Biochemist: The target is a SnoaL-like domain-containing protein: MSSAHALYGRWITELWNGRPVAAELVTDDFVGHWPGREVQGPDALAQIIEQTRNMFSDLSFAIQVGPLSEGELVAGRWVGTGHGPHGPVSFTGNDILRLAADGRRFAEYWTGTSAG

The starting minibinder is: MTPADEVRQAIEEKGYTIDDLEWKIYDVRMILAAYNFEPNSPDNVRYKREYEDMLAVYEARLRELEAAAQ

Predicted complex (target, then binder):
């Protein structure tokens, strides 16, 4: 397993599952592209993750497909499951992440989220 | 009072910024994606309609503020 694949594993199983590791996984100049919104830096990344997690209870993310990598790019598909006031939730998304030049952290992220 | 009416009232009372509206839109879009609201019960049809109506009100206000910022 490449270090890029291990880093994506931490991105899903640690960061998106609520561990405070954003600064370990993304660069200070990180840019994340959500539909209609950009997120800059590890603190803003942690904030959008916290906001997402606060919308639901017992939210859990897992890798559904991948990760796959080519050059500096890493791609994967995840599934999120949990509960909210209207009952159970399930949603998926596809990630594209770009490694920083040092190969140790992600510098850029593109995401799209789909229903269940 | 419908959820969209509550949103209209909040917009008048609180003076949301562009950033505030972008966060509100993010939240509603996540709710719509996460629950899926399949049309297999009257509750799901109503919930989906209510959130879509809220989204439209937020998006209309955002467009107004963006136009005014030009």
């Amino acid at each position: 397993m490449s270090s890029a694949h291990a880093l994506y594993g931490r991105w899903i199983t640690e960061l998106w599952n609520g561990r405070p590791v954003a600064a370990e996984l993304v660069t200070d100049d990180f840019v994340g592209h959500w539909p209609g919104r950009e997120v800059q830096g590890p603190d803003a990344l942690a904030q959008i993750i916290e906001q997402t997690r606060n919308m639901f209870s017992d939210l859990s993310f897992a890798i559904q497909v991948g990760p796959l990598s080519e050059g500096e790019l890493v791609a994967g598909r995840w599934v999120g499951t949990g509960h909210g006031p209207h009952g159970p939730v399930s949603f998926t998304g596809n990630d594209i992440l770009r490694l920083a030049a040092d190969g140790r952290r992600f510098a850029e992220y593109w995401t799209g989220t789909s229903a269940g | 009072m419908t959820p969209a009416d509550e949103v209209r009232q909040a917009i008048e009372e609180k003076g949301y910024t562009i950033d505030d509206l972008e966060w509100k839109i993010y939240d509603v879009r996540m709710i719509l994606a996460a629950y899926n609201f399949e049309p297999n019960s009257p509750d799901n049809v109503r919930y989906k309609r209510e959130y879509e109506d809220m989204l439209a009100v937020y998006e209309a206000r955002l467009r107004e503020l963006e136009a005014a910022a030009q």

Structural biologist: The structures and outcomes discussed here are all computed predictions, untested by experiment.

Biochemist: Binder M30 rests on target M55 and F91, while binder A33 grazes the target around F91 and A115. After M30→A/A33→Y, how well does it bind?

Structural biologist: Probably far less well, with no reliable pose. Lost packing or a crowding tyrosine could be responsible.

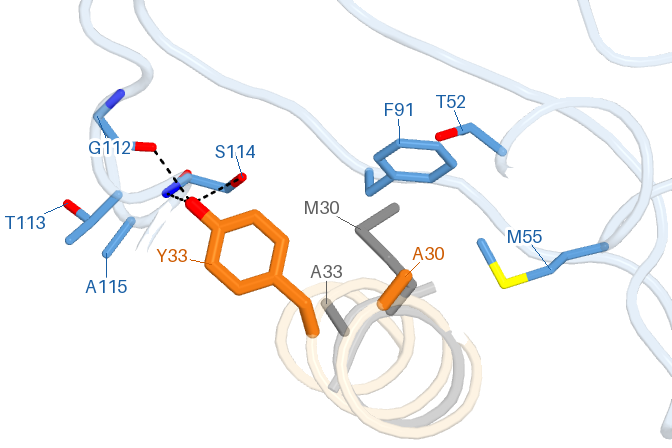
M30→A/A33→Y near target M55, F91 and A115, with old side chains gray, new ones orange and target residues blue. Here and below, any dashes link polar atoms that lie close in one sampled model; only those that persist from model to model count as bonds in the text.

Biochemist: Binder E22 forms a salt bridge with target R37, D27 hydrogen-bonds to target Q51, and N36 touches target A115. Is E22→R/D27→F/N36→D going to bind worse?

Structural biologist: Yes, worse in the prediction, and its placement is uncertain. The new arginine may repel target R37, though no substitution is isolated.

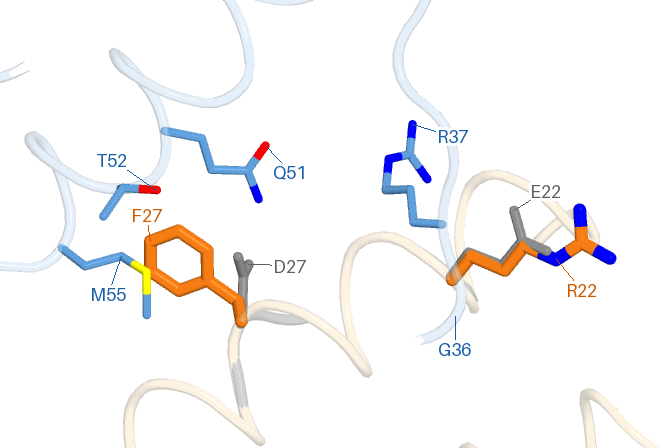
E22→R/D27→F laid onto the baseline pose, near target R37, Q51 and M55.

Biochemist: Binder loop residue F37 lies against target H86. Does F37→L favour or disfavour binding?

Structural biologist: It is predicted to disfavour binding. No clear pose shows why; perhaps the ring helps shape the loop.

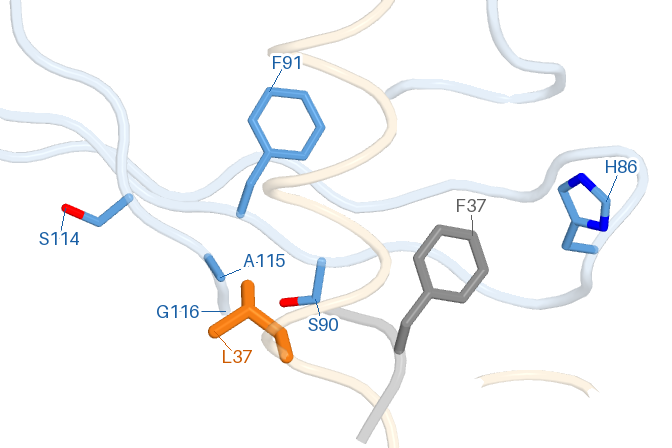
F37→L laid onto the baseline pose, with target H86 and F91.

Biochemist: Y51, in the binder's third helix, packs against and hydrogen-bonds to target H86. Does Y51→E weaken the interaction?

Structural biologist: Yes, the modelled interaction weakens, leaving the pose unresolved. Glutamate probably cannot replace tyrosine's reach and broad ring.

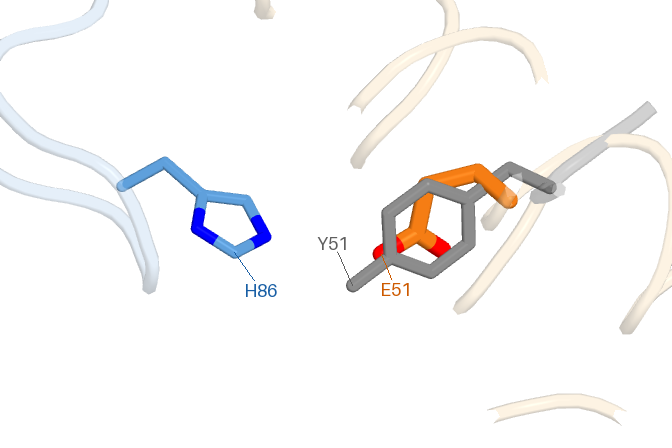
Y51→E beside target H86.

Biochemist: A34, in the binder's second helix, nestles among target F56, V89 and F91, with a backbone hydrogen bond to target S90. Might A34→Q bind more poorly?

Structural biologist: Yes, much poorer binding is expected, without a convincing pose. Glutamine is probably too large for that hydrophobic niche.

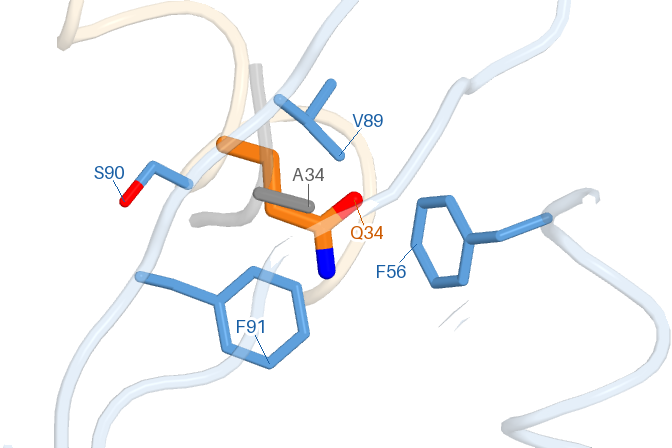
A34→Q among target F56, V89, S90 and F91.

Biochemist: Binder Y26 contacts target W34 and I48 and hydrogen-bonds to target T52. Binder D27 bonds to target Q51, and Y47 meets target H86. How is binding after Y26→F/D27→I/Y47→F?

Structural biologist: Probably weaker, with the geometry uncertain. Each substitution removes a polar group, so lost hydrogen bonding may contribute.

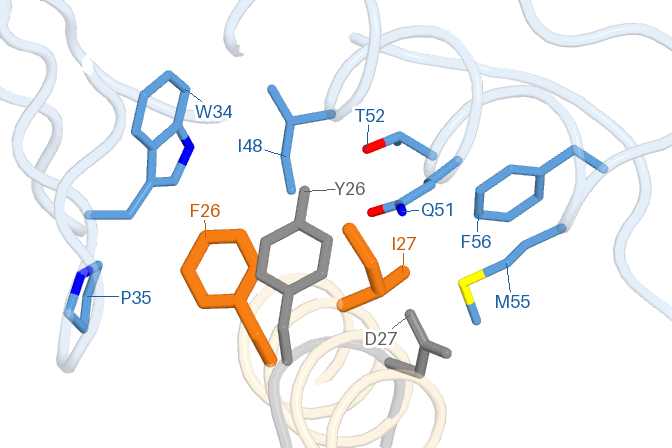
Y26→F/D27→I near target W34, I48, Q51 and T52.

Biochemist: Binder I31 brushes target M55, and binder E38 has no lasting contact. Will I31→P/E38→D bind worse?

Structural biologist: No, it should bind about equally, so the baseline stays. The proline settles against target M55 while binder F37 leaves target H86, possibly an even trade.

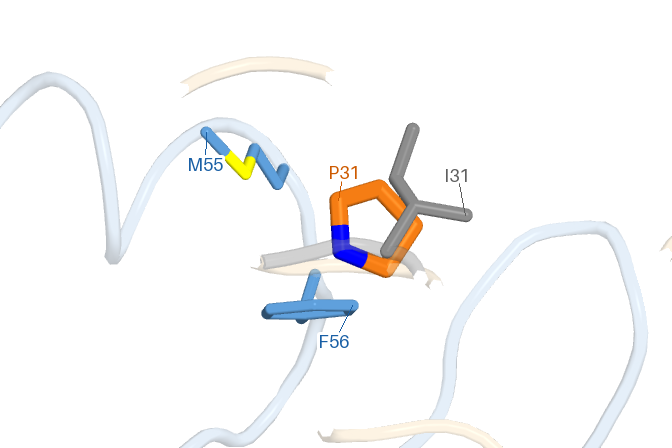
I31→P beside target M55 and F56.

Biochemist: Binder A33 skims the target near A115, and Y51 engages target H86. Comment on whether A33→G/Y51→I favours binding.

Structural biologist: It disfavours predicted binding, and no dependable pose emerges. Glycine may loosen the helix, and isoleucine lacks tyrosine's ring and hydroxyl.

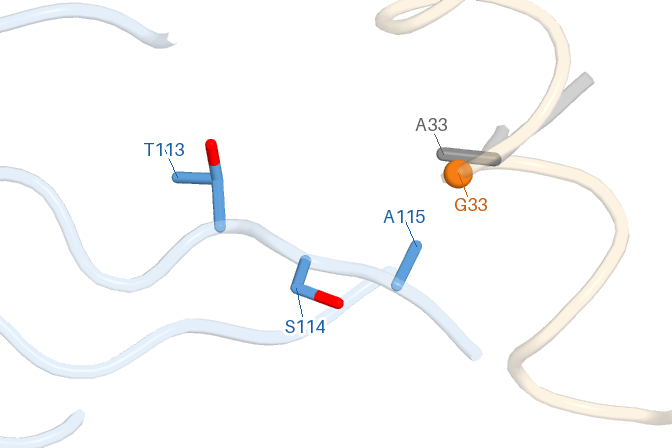
A33→G near target T113, S114 and A115.

Biochemist: Binder R29 and A33 lightly touch the target around P35 and A115, respectively, and F37 meets target H86. Does R29→Y/A33→G/F37→I weaken the interaction?

Structural biologist: Yes, it is predicted to, with no trustworthy placement. Losing the ring at binder position 37 may hurt, as with leucine, but the other substitutions could contribute.

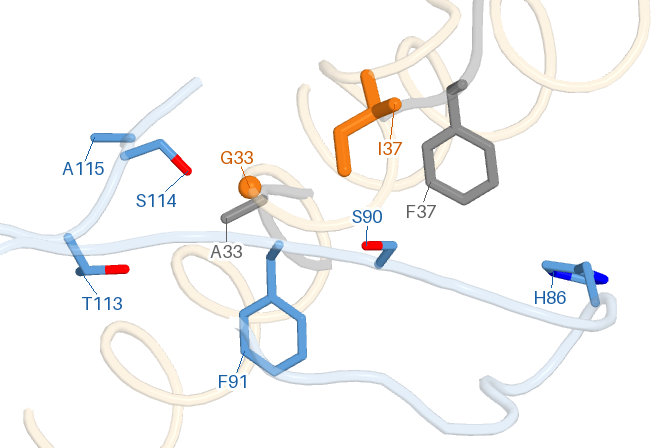
A33→G/F37→I with target H86, F91 and A115.

Biochemist: Binder M30 sits on target M55 and F91, and Y47 on target H86. Might M30→I/Y47→F bind more poorly?

Structural biologist: No, it should bind better, and it becomes the baseline. Binder I30 contacts target M55 and F56, while F47 keeps target H86. Branched isoleucine may fit that hydrophobic patch better, though either substitution could be responsible.

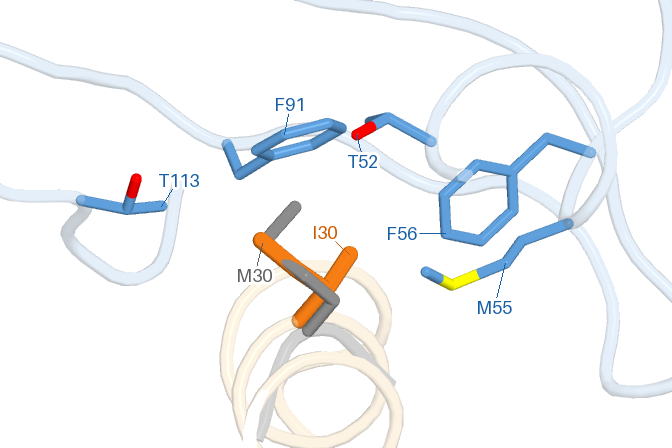
M30→I near target M55, F56 and F91.

Biochemist: Binder D27 now touches target M55 besides bonding to target Q51. After D27→Q, how well does it bind?

Structural biologist: Probably far better, so this is carried forward. The glutamine only brushes target M55. Binder D19, W23 and Y26 gain packing on target G36, W34 and P35, respectively, while the salt bridges to target R37 and W23's contact with target Q51 disappear. Removing a charge beside methionine may let the helix settle more favourably.

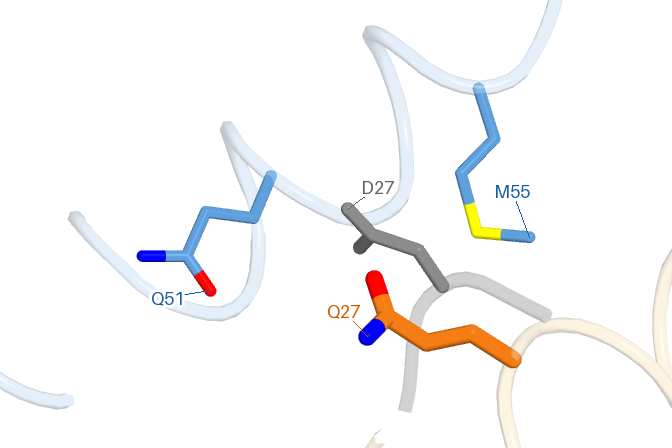
D27→Q beside target Q51 and M55.

Biochemist: Binder A34 occupies its niche, and Y35 lies across target F56, G84, H86, G87 and V89. Is A34→V/Y35→N going to bind worse?

Structural biologist: Yes, far worse by prediction, with no credible pose. Valine may overfill the niche, while asparagine offers much less packing surface.

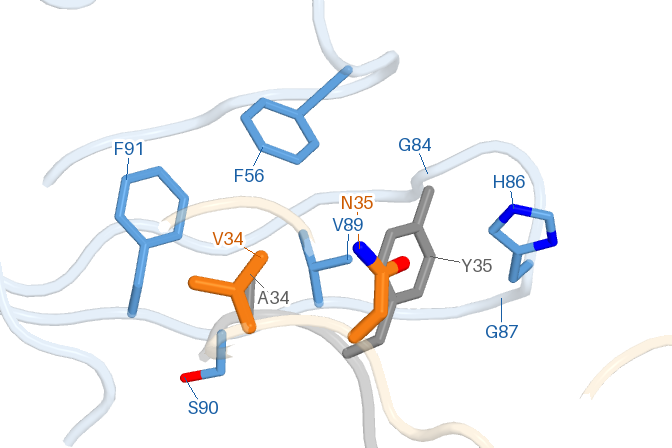
A34→V/Y35→N near target F56, H86, V89 and F91.

Biochemist: Binder D19 touches target G36, R29 touches target A115, and Y35 covers the target's H86 loop. Does D19→A/R29→E/Y35→F favour or disfavour binding?

Structural biologist: It strongly disfavours modelled binding. The alanine and phenylalanine keep their predecessors' contacts, but binder E29 disengages. Charge reversal or the missing hydroxyl may matter; contacts alone hardly explain so large a drop.

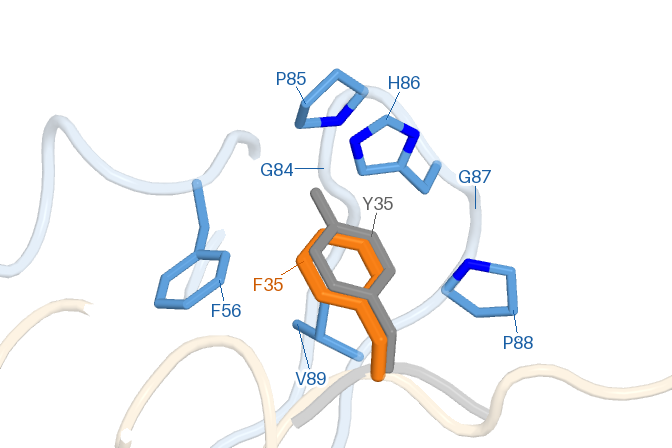
Y35→F near target F56, H86 and V89.

Biochemist: Binder E22 now grazes target P35 and G36, while A34 faces target F56, V89 and F91. Does E22→P/A34→V weaken the interaction?

Structural biologist: Yes, greatly in the prediction, leaving the pose undetermined. Crowding by valine is again plausible, and proline may distort the helix.

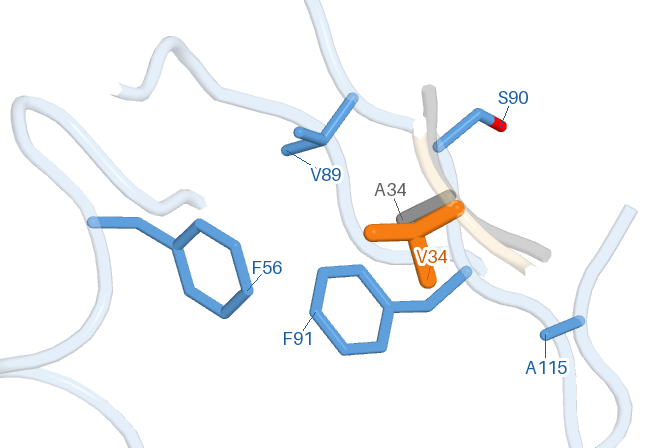
A34→V among target F56, V89 and F91.

Biochemist: Binder I31 rests on target M55, N36 just reaches target P88, and binder D43 makes no persistent contact. Might I31→P/N36→H/D43→E bind more poorly?

Structural biologist: No, better binding is expected, making this the baseline. Binder H36 packs against target P88 and V89, with a backbone hydrogen bond to P88 and another hydrogen bond to target S90. Binder P31 meets target F56, Q27 gains target M55, and I30 loses target F91 and T113; binder E43 stays free. Histidine plausibly helps secure the target's strand, but its effect isn't isolated.

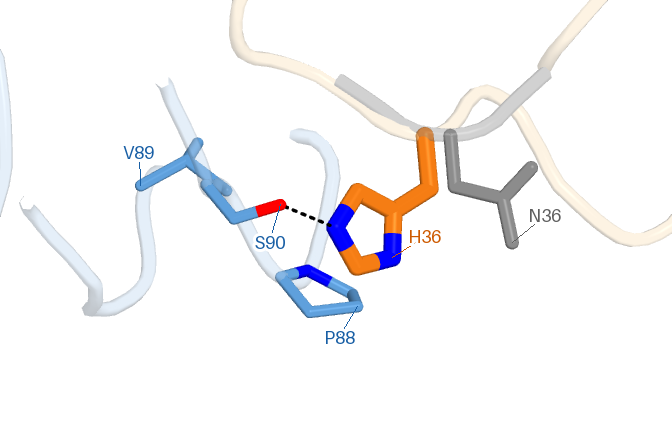
N36→H beside target P88, V89 and S90.

Biochemist: Binder E22 skims target P35 and G36, and Y51 leans on target H86. How is binding after E22→G/Y51→F?

Structural biologist: Probably much weaker. The glycine scarcely reaches target R37, the phenylalanine loses steady contact, and binder Y26 loses its packing and hydrogen bond with target T113. A more flexible helix or the missing hydroxyl could explain it.

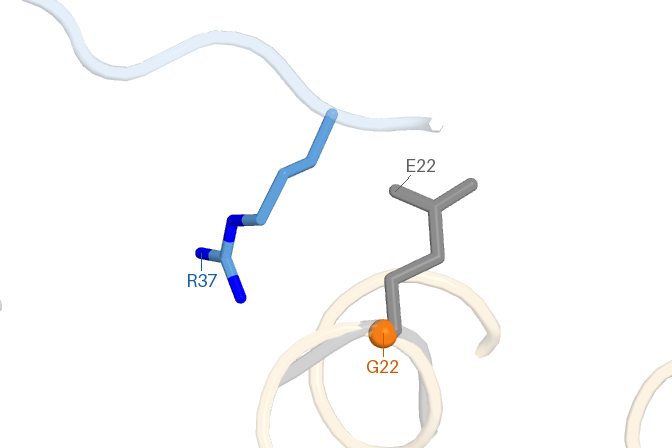
E22→G near target R37, with the baseline binder laid onto the mutant's pose.

Biochemist: Binder Q27 contacts target M55, H36 holds target P88 through S90, and F47 meets target H86. Will Q27→D/H36→N/F47→Y bind worse?

Structural biologist: Yes, it should be far worse, and no firm pose emerges. All are reversions, and restoring aspartate probably contributes, given the predicted gain from replacing it alone.

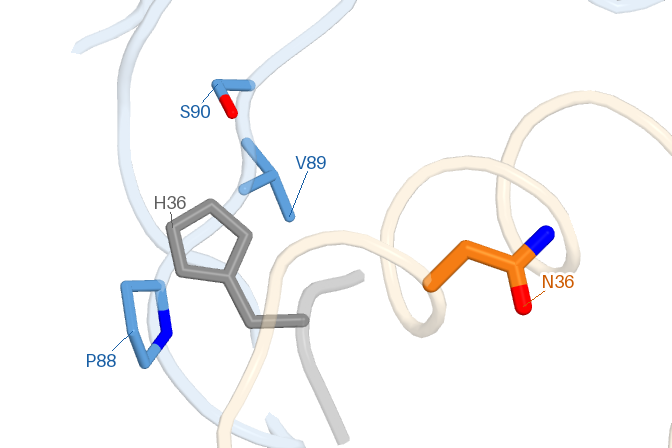
H36→N laid onto the baseline pose, beside target P88, V89 and S90.

Biochemist: Which design comes out best?

Structural biologist: The one carrying D27→Q/M30→I/I31→P/N36→H/D43→E/Y47→F, predicted to bind far better than the start, with a well-defined interface: MTPADEVRQAIEEKGYTIDDLEWKIYQVRIPLAAYHFEPNSPENVRFKREYEDMLAVYEARLRELEAAAQ

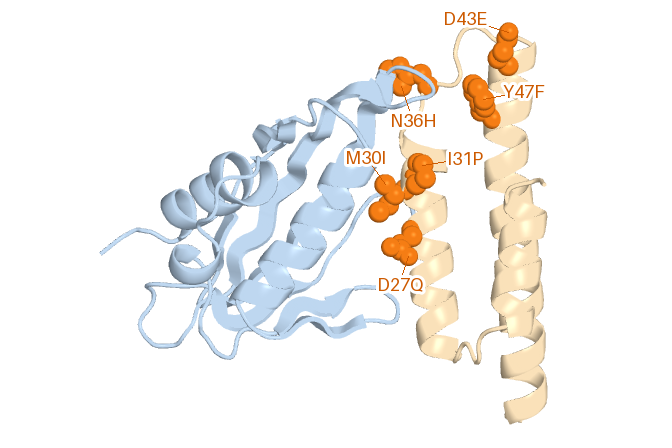
The final complex, with the target pale blue, the binder pale orange and side chains that differ from the start as orange spheres.

Biochemist: What does this target want from a binder?

Structural biologist: The predictions favour a largely hydrophobic helix face edged with hydrogen bonds. Aromatic binder W23 and Y26 cover target W34, with Y26 also bonding to target T113, and acidic binder D20 pairs with target R37. Beside target M55, neutral glutamine at binder position 27 is the clearest single gain. Nonpolar binder I30 and P31 meet target F56, and small A34 fits against the target's V89 to F91 strand. Binder Y35, F47 and Y51 gather rings around target H86, while binder H36 adds hydrogen bonds alongside.

They argue against enlarging binder A34, restoring aspartate at 27, or replacing binder Y51 or F37, although F37 makes no notable contact in the final interface. Glycine in the second helix and glutamate at binder position 29 also look unfavourable, but that evidence comes only from combined substitutions.